The surface covered by the binder lay on a predicted DNA-binding protein from Betaproteobacteria that contains an XRE-type helix-turn-helix domain. It comprised an extended N-terminal segment, a helical patch rich in methionine and other nonpolar residues, and a tryptophan-bearing loop bordered by charges. All structures and outcomes described here were computed, and no affinity was measured.

The target sequence was: MDKEPVIESSDNMFADMGLPPEEATLLVMRAELMTRLREIINERGWTQQEASKMLGIGQSRISDLVRGKWEKFNLDMLVTLVTRTGKHVELAVV

The starting minibinder, 88 residues long, was: MKYTLYDEESGEETVYHEAGPLSEGEFEFLLRFLLKEKKNSSPEEVKRPGYVNGRRVELFYFEFRGRVVYLVRDPEREEFRLFVRKLQ

Predicted starting complex, target first:
């Protein structure tokens, strides 16, 4: 056991695990939007049928979303879906 | 803050000076991501009992890109954390 190899935590959990910055940036953005979208669905108390209607995607896609199948949703789709909930997505380059 | 992680399966104890707190959604995302990268679909294959600062937790162990990754769930508090160290 050697504490010298411990990786300091950062704002990007994928970068912490050694993914290259460009990949880590995209993954963390998708994780954040996916998480927020699932939270919004829960807060509004939508059934999967209601979410399907409100978000304009098929019920099977809602099931994928609720189950956290992130690999089925690219960034474009997640931004679109969050926007359809009435929320705004802003990007900052720091 | 100091975290002492004890992995009952390996019998090893690691001290981490930082931990990546995770929301439940981030934990679920990361767990699914790491399981897919490991080409398996069962969390039970990576799940281990353990302790963090003396509290009983569920550990999910991965070796990824030269790192040891623990995802940690405290089921009593519904708290989630990420611990990463270099693979020896």

The binder's first helix laid Phe29, Leu30, Phe33 and Leu34 across a surface that included target Met13, Phe14, Met17 and Trp70, while its sixth strand paired with the backbone of target Pro5 and Ile7. Each mutant was built on and compared with the best design so far, called the template. All swaps were in the binder, and residues below belong to the binder unless assigned to the target.

Carrying Glu12→Leu and Glu13→Tyr, the binder was predicted to bind about as well as the template. Neither glutamate, both on the second strand, had made a lasting contact. Leu12 made none either, and Tyr13 reached only target Met1, a terminal residue perhaps too mobile to offer much. The template was retained.

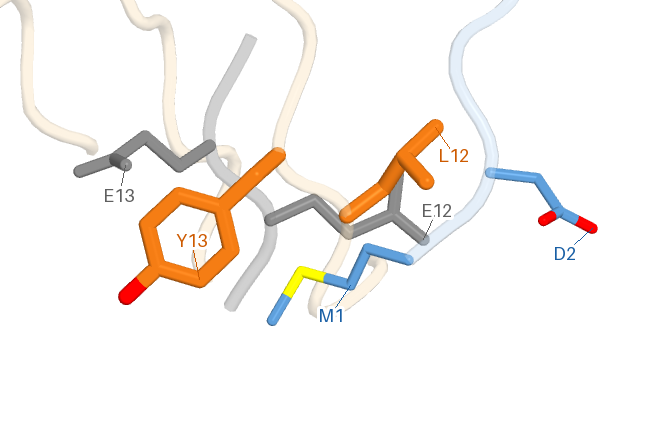
Glu13→Tyr and Glu12→Leu are shown with target Met1 and Asp2, with old side chains in gray, new ones in orange and target residues in blue. The close-ups each come from a single predicted structure, whose polar contacts are dashed; the text counts only contacts that most of the models share.

Put simply, Ala19→Gly with Arg67→Leu made the binder stick less tightly in the model, and both were discarded. Loop position 19 grazed target Ser9 either way. Arg67, on the fifth strand, had rested on target Met17 and Gly18 and hydrogen-bonded to the backbone of target Asp16. Leucine, whose side chain cannot donate such a bond, kept only the methionine contact. This plausibly contributed, although Lys36 also lost touch with target Glu71.

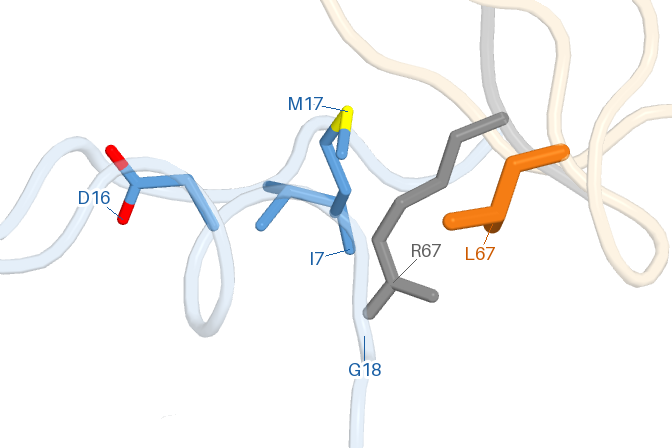
Arg67→Leu is shown beside target Ile7, Asp16, Met17 and Gly18.

The complex between the target and the Ala19→Tyr, Phe29→Ile mutant was computed to be about as tight as the template's, so the template stood. On the first helix, the smaller isoleucine gave up target Phe14 and Arg30 but kept target Ala31, Met34 and Trp70, adding a backbone hydrogen bond to the last. Tyr19 now lay against target Glu8 and Ser9. Gains may have offset losses.

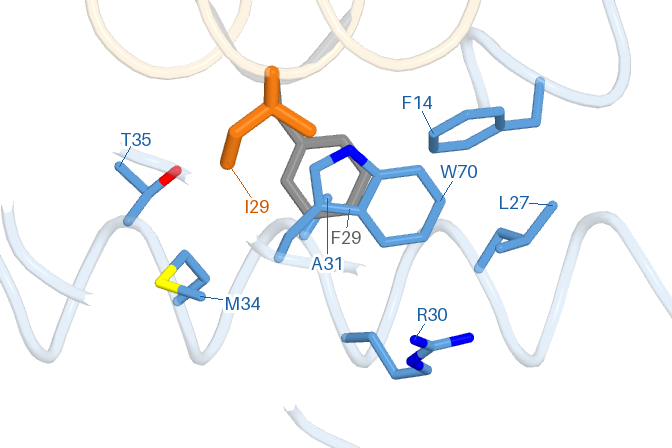
Phe29→Ile is shown among target Phe14, Arg30, Ala31, Met34 and Trp70.

With Arg32→Asn and Lys86→Leu, predicted binding went up, and this mutant became the template. Arg32, on the first helix, had formed a salt bridge with target Glu71 but sat near the like charge of target Lys69. The short, neutral asparagine kept a hydrogen bond to the backbone of target Gly68, added one to that of target Arg67, and made a backbone hydrogen bond with target Trp70. Leu86 preserved the lysine's strand pairing and packing. The contacts suggested that an amide suited this target loop better, but neither swap was tested alone.

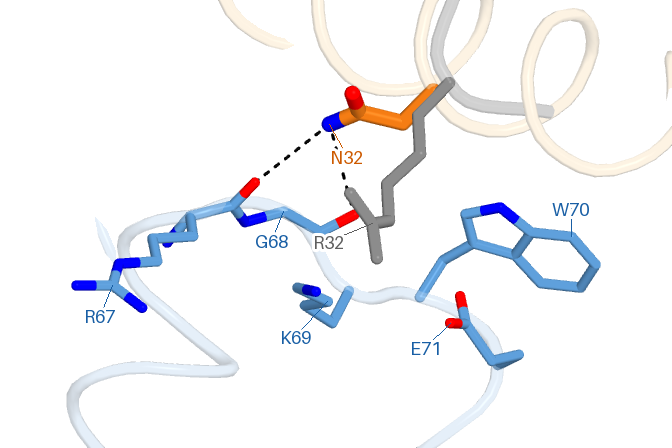
Arg32→Asn is shown against the target segment from Arg67 to Glu71.

Carrying Phe33→Arg and Arg67→Glu, the binder was predicted to bind far worse than the template and was set aside. It could not be placed reliably on the target, so only the old contacts offered clues. Phe33 had nestled among target Phe14, Met17, Leu19, Leu27 and Trp70, where burying a charge would probably be costly. Glutamate at 67 would also lack the donor that had engaged the backbone of target Asp16.

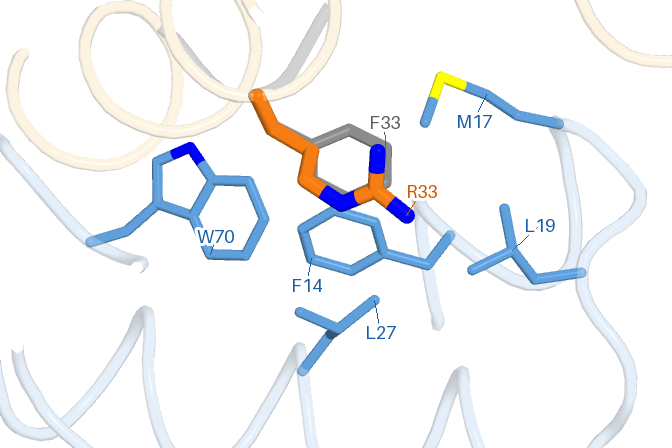
Phe33→Arg is shown with the mutant superposed on the earlier design's pose, among target Phe14, Met17, Leu19, Leu27 and Trp70.

Arg67→Tyr with Arg85→Tyr made the modelled binder stick less tightly, and neither was kept. Tyr67 still covered target Met17 and Gly18 but lost the hydrogen bond to target Asp16. On the sixth strand, position 85 moved from target Val6 to target Lys3 and Pro5, while its neighbours Val84 and Leu86 lost their backbone bonds to target Ile7 and Pro5. New contacts around target Lys3 apparently did not repay the broken strand pairing.

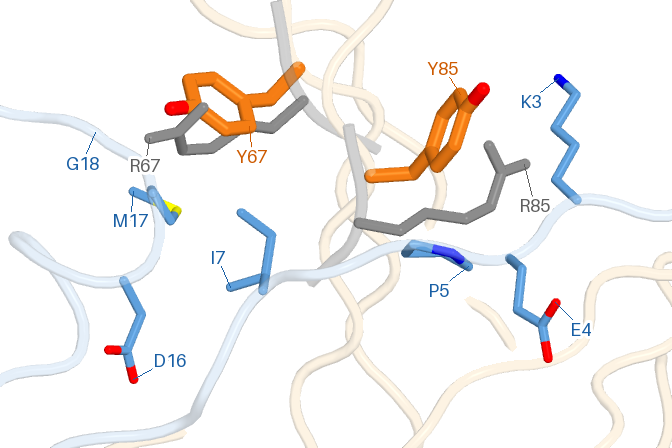
Arg67→Tyr and Arg85→Tyr are shown with target Lys3, Pro5, Ile7, Asp16, Met17 and Gly18.

The complex with the Glu13→Asn, Arg81→Tyr mutant was expected to hold about as tightly as that of the template, which stayed in place. Glu13 had only brushed target Lys3, and asparagine made no stable contact. Position 81, although on the sixth strand, engaged the target with neither side chain, so there was probably little to gain or lose.

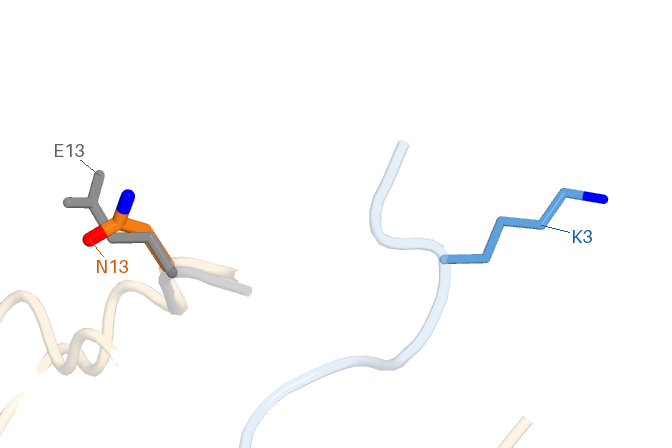
Glu13→Asn is shown with target Lys3.

With Lys36→Asn and Gln88→Ser, computed binding went down, and the pair was dropped. From the first helix, Lys36 had reached both target Trp70 and Glu71, whereas the shorter asparagine reached only the tryptophan. A long, positive side chain may have suited the acidic neighbour better, though the terminal swap also removed a faint contact with target Glu4.

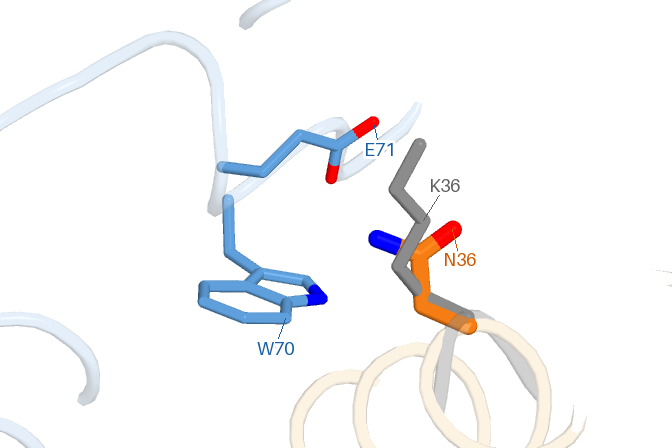
Lys36→Asn is shown beside target Trp70 and Glu71.

Carrying Glu28→Arg and Leu34→Gln, the binder was predicted to bind worse, leaving the template unchanged. Both swaps lay on the first helix. The first replaced a salt bridge to target Arg38 with two positive charges side by side, and the second replaced nonpolar packing on target Met17 with a polar group that scarcely reached it. Either could have accounted for the decline.

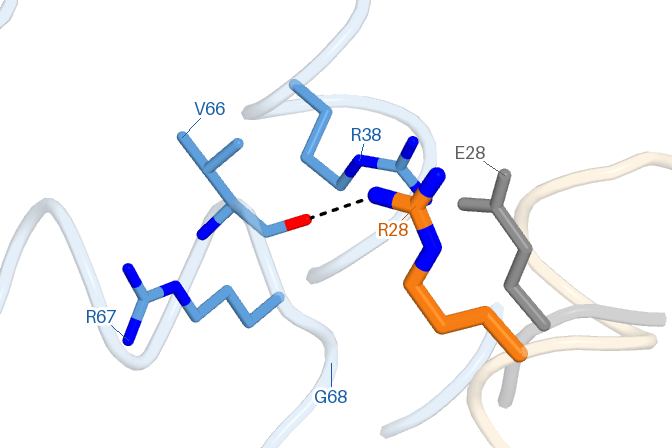
Glu28→Arg is shown with target Arg38, Val66, Arg67 and Gly68.

Put simply, Arg65→Ala with Leu87→Asp left the modelled binder sticking much as before, and the template was kept. Loop residue Arg65 had leaned on target Leu19 and formed a salt bridge with target Glu23, whereas alanine met target Gly18 instead. Asp87 lost only a marginal contact with target Glu4. The salt bridge seemed dispensable, as ion pairs exposed to water often are.

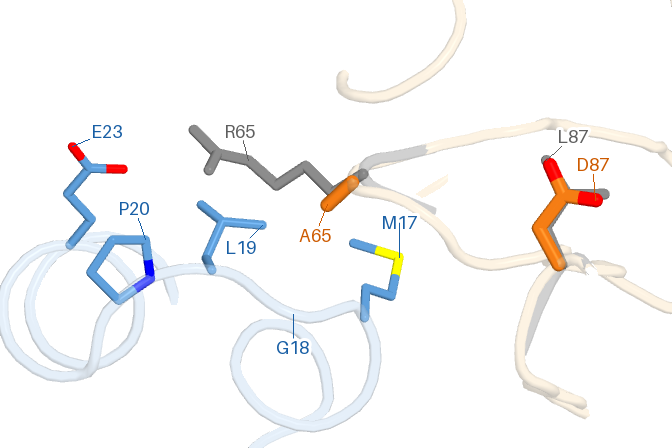
Arg65→Ala and Leu87→Asp are shown with target Gly18, Leu19 and Glu23.

The complex between the target and the Glu28→Arg, Phe29→Tyr mutant was computed to be less tight than the template's, and the mutant was not pursued. Arg28 again faced the like charge of target Arg38. Tyr29 kept most of the phenylalanine's contacts but lost target Arg30 and brought a hydroxyl to a largely nonpolar site. Repulsion was a reasonable suspect in both Arg28 mutants, although neither isolated it.

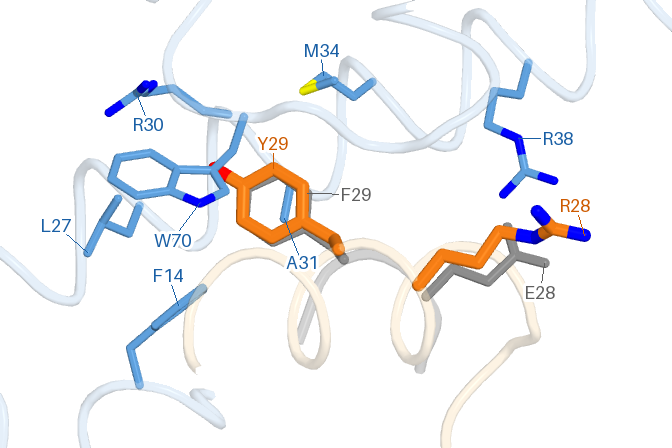
Phe29→Tyr and Glu28→Arg are shown with target Phe14, Arg30, Ala31, Met34, Arg38 and Trp70.

With Ser23→Met and Leu30→Trp, predicted binding fell steeply, and both were rejected. Leu30 had sat against target Met13, Phe14 and Met17, and tryptophan reached target Leu19 as well. Loop position 23, previously free, now met target Arg38, Arg67 and Gly68. However, the whole binder shifted, parting Glu28 from target Arg38 and Phe29 from target Phe14. The indole may have been too bulky for the original fit.

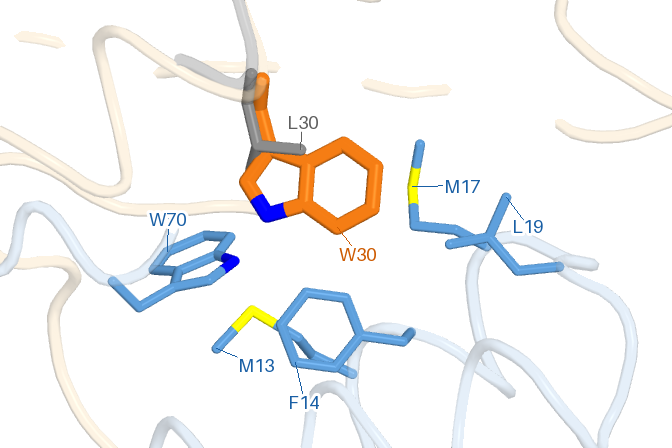
Leu30→Trp is shown with the old binder superposed on the new pose, beside target Met13, Phe14, Met17, Leu19 and Trp70.

Carrying Glu28→Leu and Asn40→Phe, the binder was predicted to bind better than the template and replaced it. Leu28 gave up the salt bridge with target Arg38 and settled against target Arg67, whose long aliphatic stem can accommodate a nonpolar partner. Glu24 took over the bridge, and Glu26 gained a backbone hydrogen bond to target Thr35. This rearrangement offered a likely explanation. Loop position 40 made no lasting contact before or after, though an indirect effect remained possible.

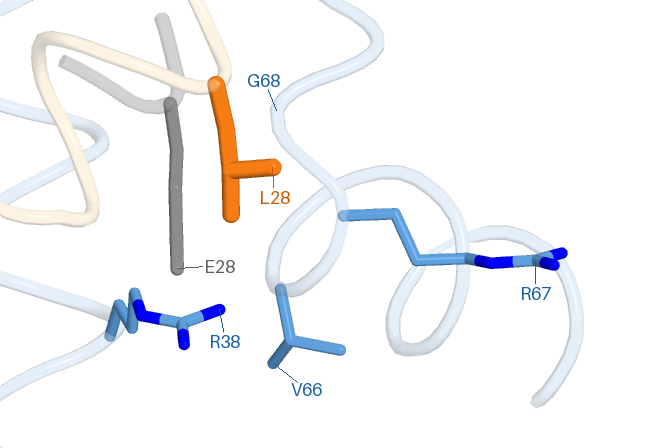
Glu28→Leu is shown with target Arg38, Val66, Arg67 and Gly68.

Ala19→Ser with Leu30→Ala made the binder stick more tightly in the model, and this mutant became the template. Position 19 still only skimmed target Ser9. Ala30 kept target Met13 but no longer reached target Phe14 or Met17, and Phe33 also lost that methionine, while Val84 gained target Asp16. These contacts did not readily explain the improvement, though a small side chain may have let the helix sit more comfortably.

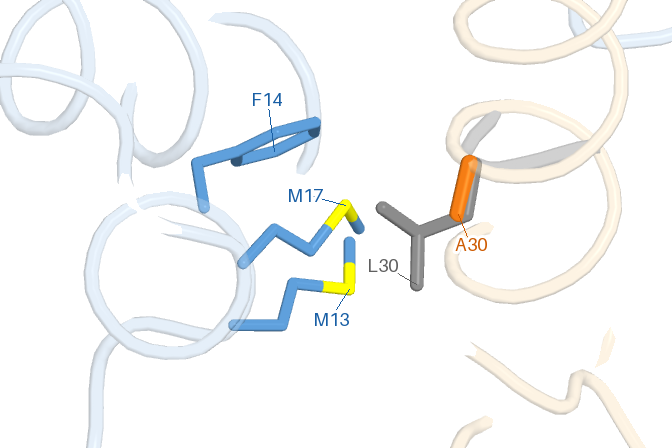
Leu30→Ala is shown beside target Met13, Phe14 and Met17.

The complex with the Asn32→Arg, Lys36→Glu mutant was expected to be looser than that of the template, which was retained. Restoring arginine removed the hydrogen bond to the backbone of target Arg67. Lys36 had lain on target Trp70 and formed a salt bridge with target Glu71, whereas Glu36 confronted that glutamate with a like charge. Glu24 also lost its bridge to target Arg38. Both swaps plausibly spoiled the polar match.

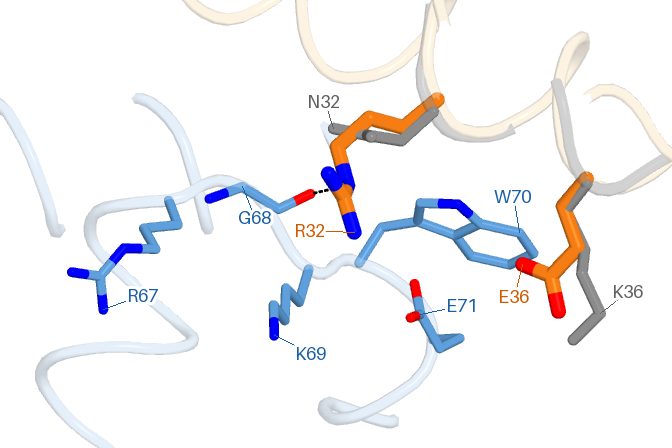
Asn32→Arg and Lys36→Glu are shown against the target segment from Arg67 to Glu71.

With Phe64→Asp and Arg65→Ser, computed binding dropped sharply, and neither was adopted. Phe64, on the fourth strand, had covered target Met17 and Leu19, which aspartate hardly reached. Ser65 lost the arginine's contacts with target Gly18 and Leu19. Because alanine had been tolerated at 65 in an earlier template, exchanging the aromatic ring for a charge beside nonpolar residues was the likelier cause.

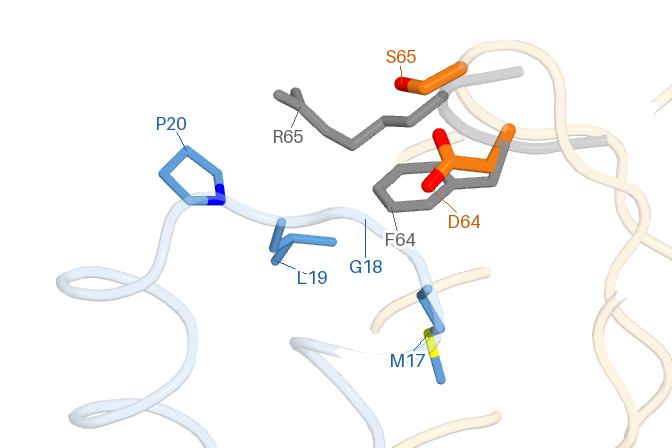
Arg65→Ser and Phe64→Asp are shown with target Met17, Gly18, Leu19 and Pro20.

Carrying Tyr16→Trp and Leu86→Trp, the binder was predicted to bind worse than the template and did not replace it. Trp86 kept the backbone bond to target Pro5 and the packing on target Pro5 and Ile7. On the second strand, however, Trp16 only grazed target Val6, on which the tyrosine had rested, and Arg85 lost that valine too. The larger rings may have fitted poorly along this extended segment.

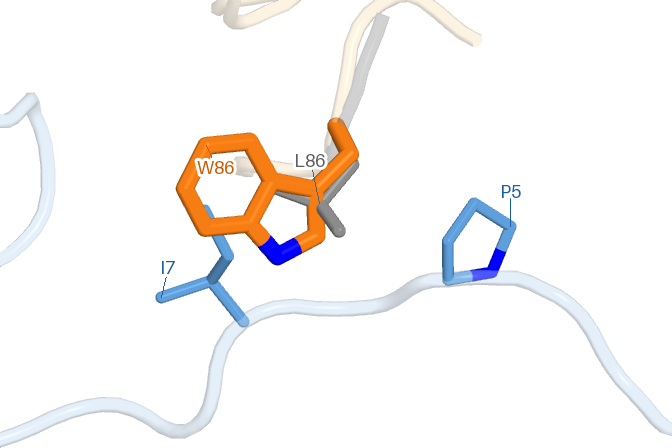
Leu86→Trp is shown beside target Pro5 and Ile7.

The best design overall therefore combined Ala19→Ser, Glu28→Leu, Leu30→Ala, Arg32→Asn, Asn40→Phe and Lys86→Leu. It was predicted to bind far better than the starting design, and its interface was modelled with confidence.

Its sequence was: MKYTLYDEESGEETVYHESGPLSEGEFLFALNFLLKEKKFSSPEEVKRPGYVNGRRVELFYFEFRGRVVYLVRDPEREEFRLFVRLLQ

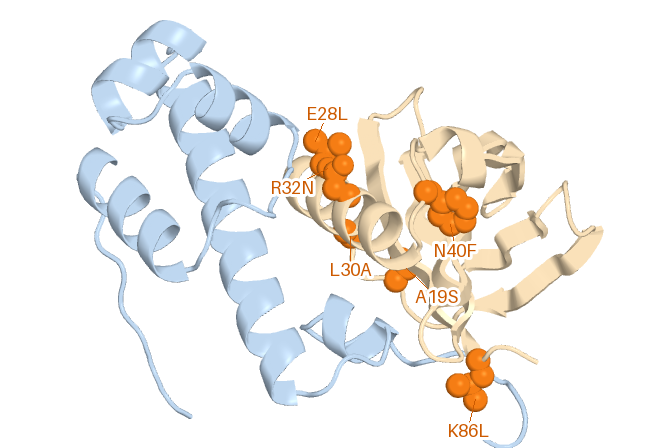
The whole final complex is shown with the target in pale blue, the binder in pale orange and the side chains that differ from the start as orange spheres.

Taken together, and allowing that swaps always came in pairs, the predictions favored a nonpolar centre, with Phe33 against target Phe14, Leu19, Leu27 and Trp70, and Phe64 over target Met17 and Leu19. Position 29 suited a hydrophobic residue, with isoleucine tolerated in place of phenylalanine, and position 30 fared best as a small one. Around this centre they favored Asn32 and Arg67 for hydrogen bonds to the target backbone, Lys36 beside target Glu71, Leu28 against target Arg67, and a glutamate within reach of target Arg38. They also favored intact pairing of Val84 and Leu86 with the target's N-terminal segment, with Tyr16 on target Val6. The largest predicted losses accompanied a charge at 33 or 64 or a tryptophan at 30. Also disfavored were like charges facing target Arg38 or Glu71, and added aromatic bulk at 16, 85 and 86.